Engineer: The target is superoxide dismutase [Cu-Zn], with this sequence: MKCKIIAAIAMLTAASCGYAAEQEVPMNLVSADGKEVSIGKITIQETPYGLLFTPALHSLSEGIHGFHVHEKGNCAPALKDGKPVAALSAGGHFDPKNTGKHLGPWSPDGHLGDLPALFVTHDGKANYPVLAPRLNSLKEIKGRSLMLHAGGDNHHDHPEPLGGGGARMACGIIQ

The starting minibinder is: HKSEEKKEKIFLQMLIIYSLFQQMIFQLKFLKKNAKGGKITPELIKRNFKHIVLLAKFTFKLIEELEELL

Predicted structure:
Amino acid sequence: MKCKIIAAIAMLTAASCGYAAEQEVPMNLVSADGKEVSIGKITIQETPYGLLFTPALHSLSEGIHGFHVHEKGNCAPALKDGKPVAALSAGGHFDPKNTGKHLGPWSPDGHLGDLPALFVTHDGKANYPVLAPRLNSLKEIKGRSLMLHAGGDNHHDHPEPLGGGGARMACGIIQ
Amino acid sequence: HKSEEKKEKIFLQMLIIYSLFQQMIFQLKFLKKNAKGGKITPELIKRNFKHIVLLAKFTFKLIEELEELL
């Protein structure tokens, strides 16, 4: 580890220097035509309680957005029924145990990549950290992607599949 | 050094506890939005509050552990 963590708990401004293992993931708005627009970054930090995801994002719509680790580290569009779909190359939610279920970050029985949703304030920014208690090491998600969805997440496959997140809105590759 | 490491552990734990409380608040806001939109069912309420209860139990455990660090 090169630097100690300097945490300004009251300010939530992230120090660029890491404690133990830490990684920054640049995030971009994604579209079906492949254009990407930078909206900031998410810092992932290993903690004794799981991985802590600290967003520093902007230019998002206000509200709760589904947030997940996707299987593949590829944010490019791909074709579905002959039509390009934003960030489809990322594959589905990271599910190494092949559970096939969207049950949220606290259930042992669903996708491992299902994270707590991110909150975007009225000014289009996301700055509130979330803890993923079922992920313990950056190695578990290296080479995967982070995805932010247009809709929210009720942490279940009903009434909408995959928590109701819908379209893929922003994506970043976890190097 | 040892005193500096202890301060760093305390600050990290406080940040995590803060994030967990925010997650509970945001999950409740999401449930309220669904209720306003007419998209709420008894099953949705049960699932959301089950997750909130698990999150709250974990949060209180971390608060107890923080007290032991002090």

Analyst: All the structures and outcomes here are computed predictions, not measurements.

Engineer: What happens with L15G, Q23V and L55V in the binder?

Analyst: The variant ranks far worse, with no reliable pose. Originally L15 rests on target L52, L55 on target W106, and Q23 hydrogen-bonds to the target's L131 backbone. Shorter side chains probably surrender these contacts, and glycine may loosen the first helix. The starting design remains the template.

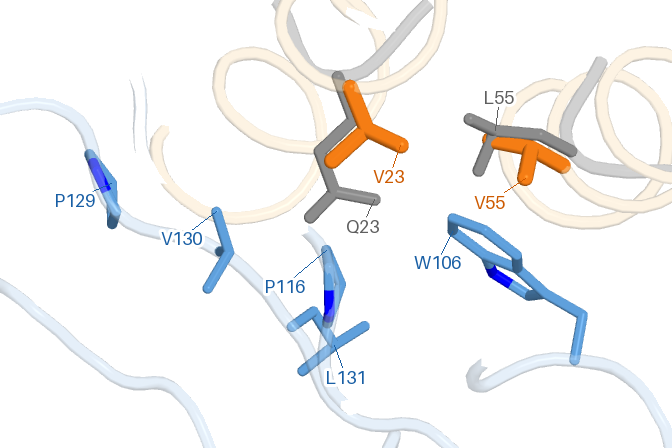
Q23V and L55V near target W106, P116 and L131, with old side chains gray, new ones orange and target residues blue. Only one of the repeated predictions is pictured each time, with dashes for its possible hydrogen bonds; the text goes by what most predictions agree on, which may be fewer bonds.

Engineer: And F26L alone, in the first helix?

Analyst: It ranks about level, so the template stays. Leucine keeps phenylalanine's contacts with target I64 and F119 but misses Y128, while binder L15 picks up target P129. An aromatic ring seems optional here.

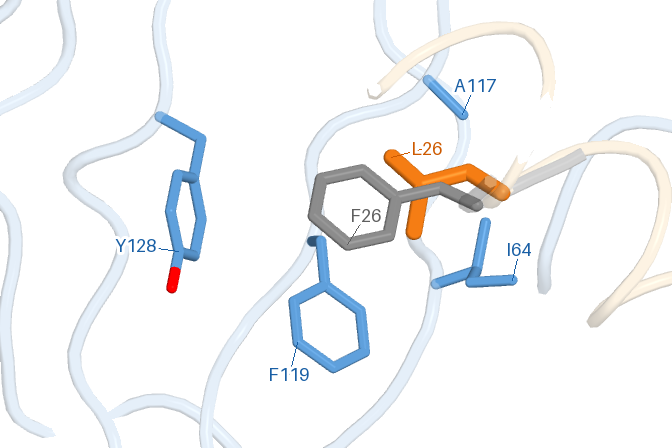
F26L beside target I64, F119 and Y128.

Engineer: How about F11L, L20I and L62Y?

Analyst: The modelled interface deteriorates sharply, leaving the pose uncertain. In the template, F11 has no consistent target contact, L20 lies against target W106 and L131, and L62 against target Y49. Isoleucine's branching or tyrosine's bulk might fit badly, but their effects can't be separated.

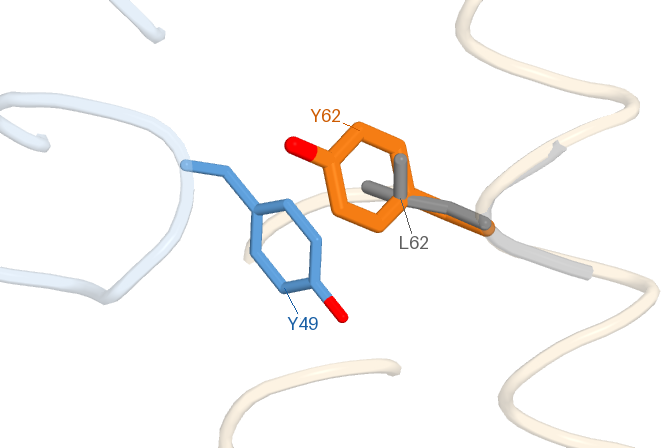
L62Y by target Y49, with the variant overlaid on the template's pose.

Engineer: What do S19H, K29F and E65D do?

Analyst: They rank worse, without a dependable pose. S19 sits against target P129, K29 only grazes target F119, and E65 hydrogen-bonds to target Y49. Histidine may crowd the proline, or the shorter aspartate may fall short of the tyrosine.

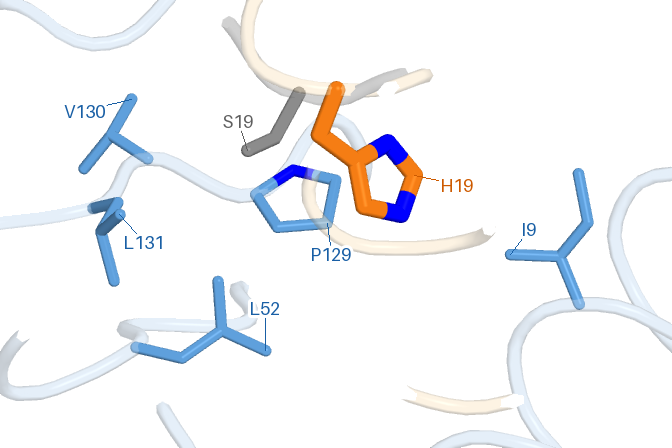
S19H near target P129, V130 and L131.

Engineer: What about F26I, F30Y and H51L?

Analyst: This variant ranks better and becomes the template. I26 holds target I64 and F119 but not Y128. Y30 keeps target D153 and N154 while losing I64 and G152. In the second helix, position 51 switches from target H155 to W106, which binder L54 now also touches. Nonpolar packing around that tryptophan may help, though no swap can take sole credit.

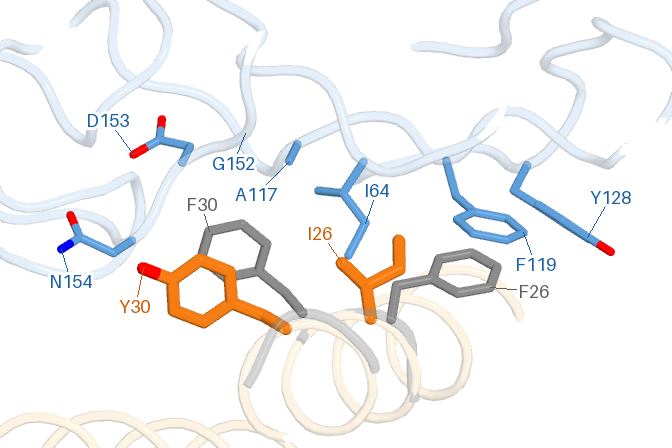
F30Y and F26I among target I64, F119, D153 and N154.

Engineer: From there, what about L15Y, Q23M and Y30H?

Analyst: The ranking is much worse, and no trustworthy pose emerges. The swaps alter L15's contact with target L52, Y30's with target D153 and N154, and Q23's hydrogen bond, now to target W106. Methionine can't replace glutamine's amide, which is one possible cause.

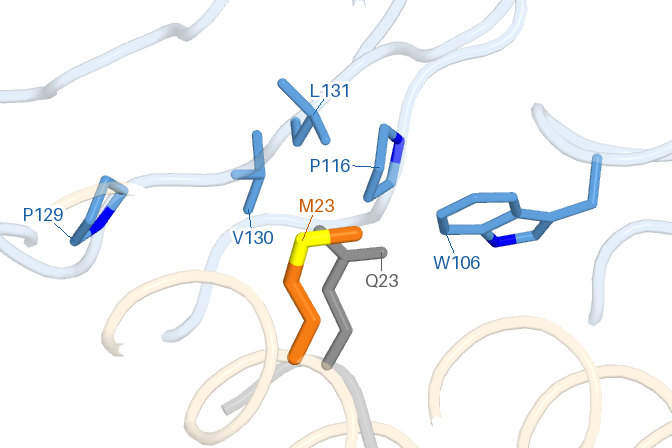
Q23M near target W106, P116 and L131.

Engineer: And L12I, Q13E and L15Y?

Analyst: That ranks far worse too, which the contacts don't explain. I12 keeps target T47 and adds I5, E13 retains the hydrogen bond to target Y49, and Y15 touches target P129 as well as L52. Added contacts evidently don't guarantee a better rank.

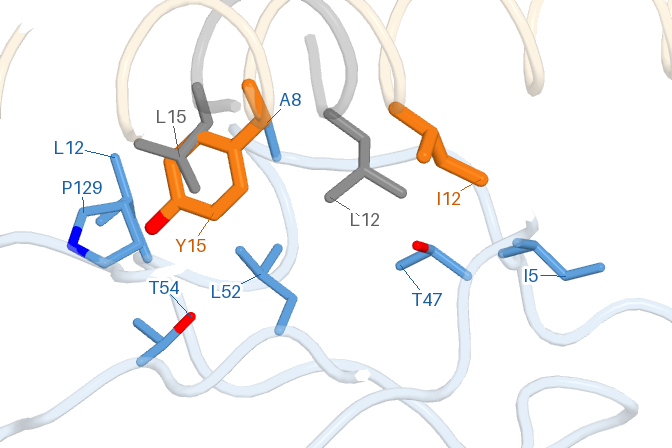
L15Y and L12I near target I5, T47, L52 and P129.

Engineer: How does a variant with L15W, I26V and L54R fare?

Analyst: Its rank is essentially unchanged, so the template stands. W15 keeps target L52, reaches P129 and hydrogen-bonds to T54. R54 stays on target W106 and adds a bond to its backbone, while the smaller V26 loses target F119. Gains and losses may cancel, and position 15 can apparently house a large ring.

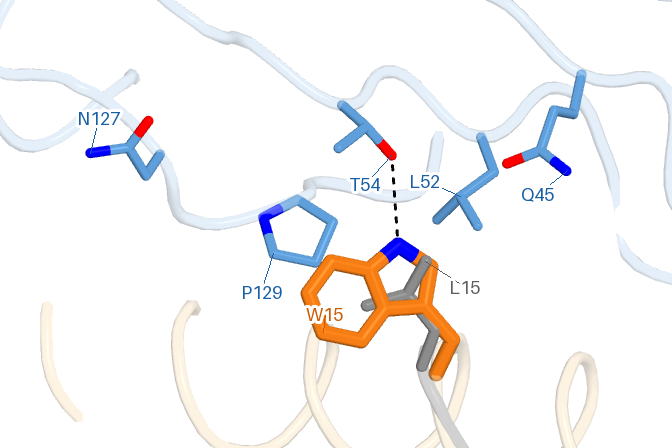
L15W beside target L52, T54 and P129.

Engineer: What comes of Q27E, I40T and L62R?

Analyst: The modelled interface improves, making this the template. Q27 only brushes target H155, whereas E27 hydrogen-bonds to it, as suits a carboxylate beside histidine. R62 lies against target Y49 as leucine does, and loop position 40 has no regular target contact either way. Binder Y30 also gains target I64 and G152. The new bond is a plausible contributor, but it isn't tested alone.

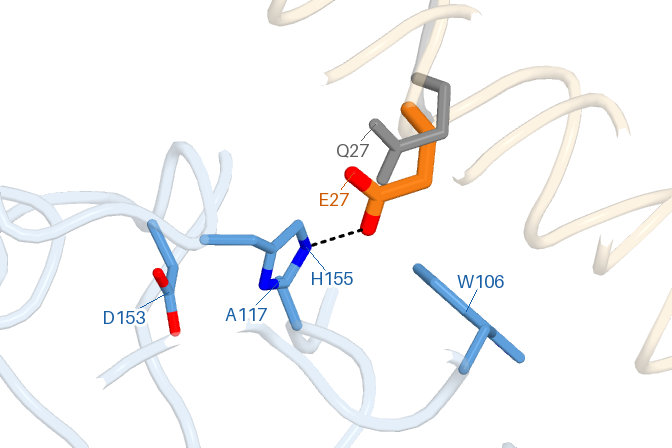
Q27E near target W106, D153 and H155.

Engineer: Then E27W, L44Y and L54M?

Analyst: Together they rank far worse. W27 touches target W106 and H155 but loses the hydrogen bond. Y44 gives up target H156 and just skims N154. M54 stays on target W106, but binder L51 leaves it. Bulky rings may be disturbing the fit along the target's histidine-rich loop.

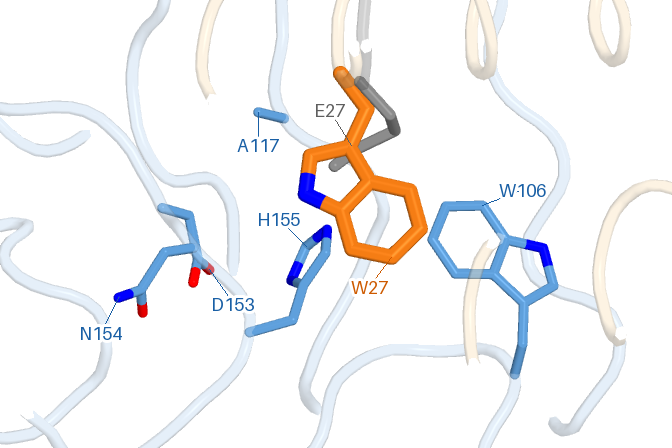
E27W near target W106 and H155.

Engineer: What about Q13F, Y30S and R62W?

Analyst: The modelled interface deteriorates badly, and the binder's placement becomes unclear. Phenylalanine can't make Q13's hydrogen bond to target Y49, and tryptophan at 62 might crowd that same residue. Serine is probably too small to cover Y30's patch of target I64, G152, D153 and N154.

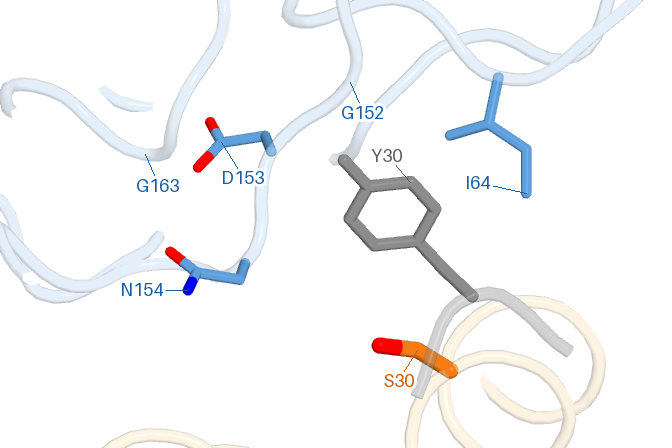
Y30S near target I64, G152, D153 and N154, with the variant overlaid on the template's pose.

Engineer: What does I26H do alone?

Analyst: It ranks better and is carried forward as the template. Histidine keeps isoleucine's contacts with target I64 and F119 and adds Y128. A compact, polar ring may suit this aromatic patch. Reaching Y128 is unlikely to be the whole reason, since F26L loses that contact at no clear cost.

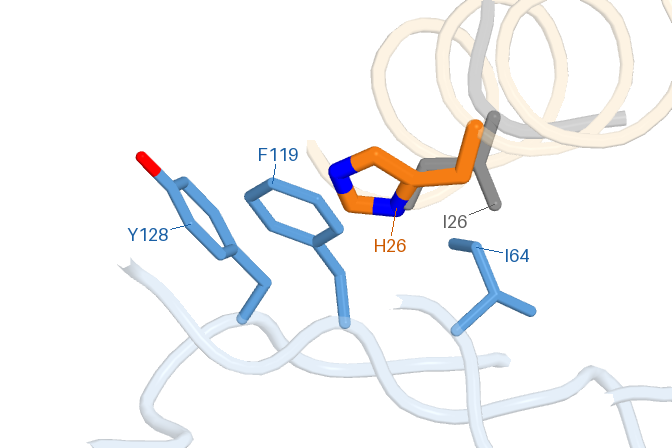
I26H among target I64, F119 and Y128.

Engineer: And L15R alone?

Analyst: That one ranks far worse. Arginine keeps target L52 and hydrogen-bonds to Q45 and T54, but loses P129, and the pose moves. Binder Q13 loses its bond to target Y49, I16 leaves target L131, and Y18 leaves target P129. The charged group seems to find polar partners at the expense of the first helix's seating.

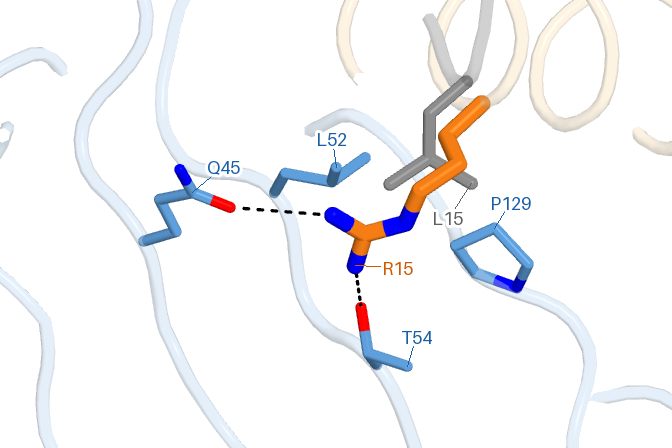
L15R near target Q45, L52, T54 and P129.

Engineer: How about R47H, in the second helix?

Analyst: The variant ranks worse. Like arginine, histidine hydrogen-bonds to the target's H155 backbone and rests on H156, and it adds L103. The contacts don't account for the decline, though arginine's charge or flexibility might matter.

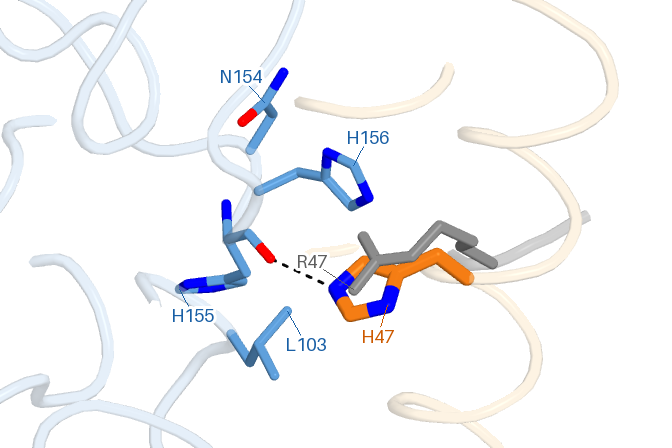
R47H near target L103, H155 and H156.

Engineer: What if L15R and R47H are combined with F58A?

Analyst: The result ranks much worse, with no credible pose. Alanine removes the ring that spans target Y49, W106 and L131, probably leaving a gap. The other swaps each lower the rank alone, so F58A's share is unknown.

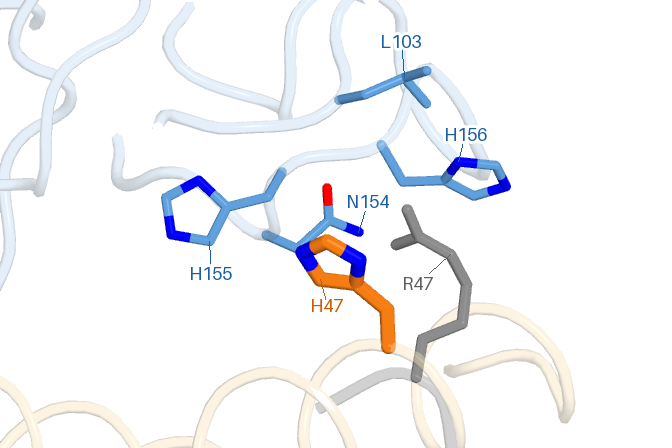
R47H near target L103, H155 and H156, with the variant overlaid on the template's pose.

Engineer: And L12D, Y30I and F58W?

Analyst: The modelled interface deteriorates severely, and the pose is unresolved. Aspartate puts a charge where L12 meets target Y19 and T47. Isoleucine lacks Y30's reach toward the target's G152 to N154, and tryptophan may overfill F58's space beside target W106. Any of these could contribute.

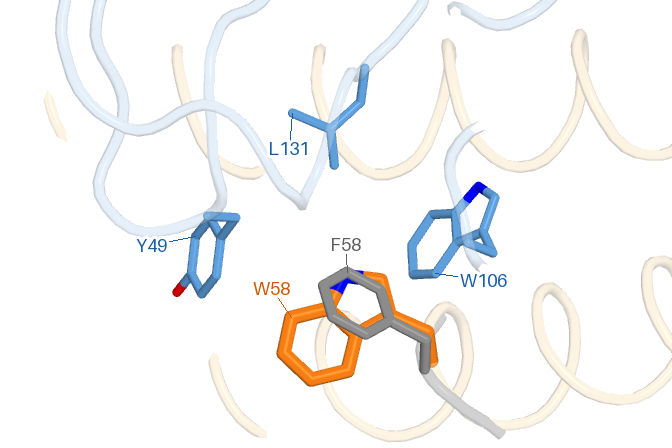
F58W near target Y49, W106 and L131, with the variant overlaid on the template's pose.

Engineer: Which design is best overall?

Analyst: The template from the I26H swap, which ranks far better than the start and has a confidently predicted interface. Relative to the start, it carries F26H, Q27E, F30Y, I40T, H51L and L62R: HKSEEKKEKIFLQMLIIYSLFQQMIHELKYLKKNAKGGKTTPELIKRNFKLIVLLAKFTFKRIEELEELL

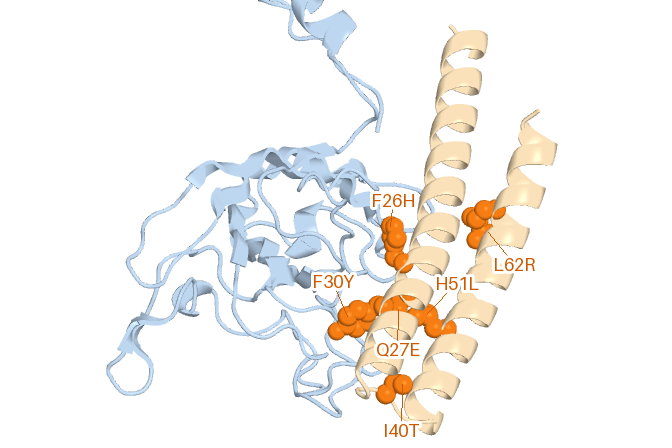
The final complex, with the target pale blue, the binder pale orange and side chains that differ from the start as orange spheres.

Engineer: So what does this target want from a binder?

Analyst: The predictions favor a nonpolar core. Binder L12, L15 and I16 cover the patch around target T47 and L52, while L20, L51, L54 and L55 gather on target W106, and F58 bridges it to Y49 and L131. Rings do well further along the first helix, with H26 against target I64, F119 and Y128, and Y30 against G152 to N154.

Around that core, they favor polar side chains with enough reach. Binder Q13 and E65 hydrogen-bond to target Y49, E27 to target H155, and R47 to that histidine's backbone. Every variant replacing Q23, beside target P116, ranks far worse, though always with other swaps present.

The clearest things to avoid, from single swaps, are arginine at binder position 15 and histidine at 47. Combined swaps suggest more tentatively keeping a large aromatic at 30 and phenylalanine at 58, and avoiding charge at 12 or bulky rings at 27 and 62. Extra contacts appear to be of little use if they unseat the helices.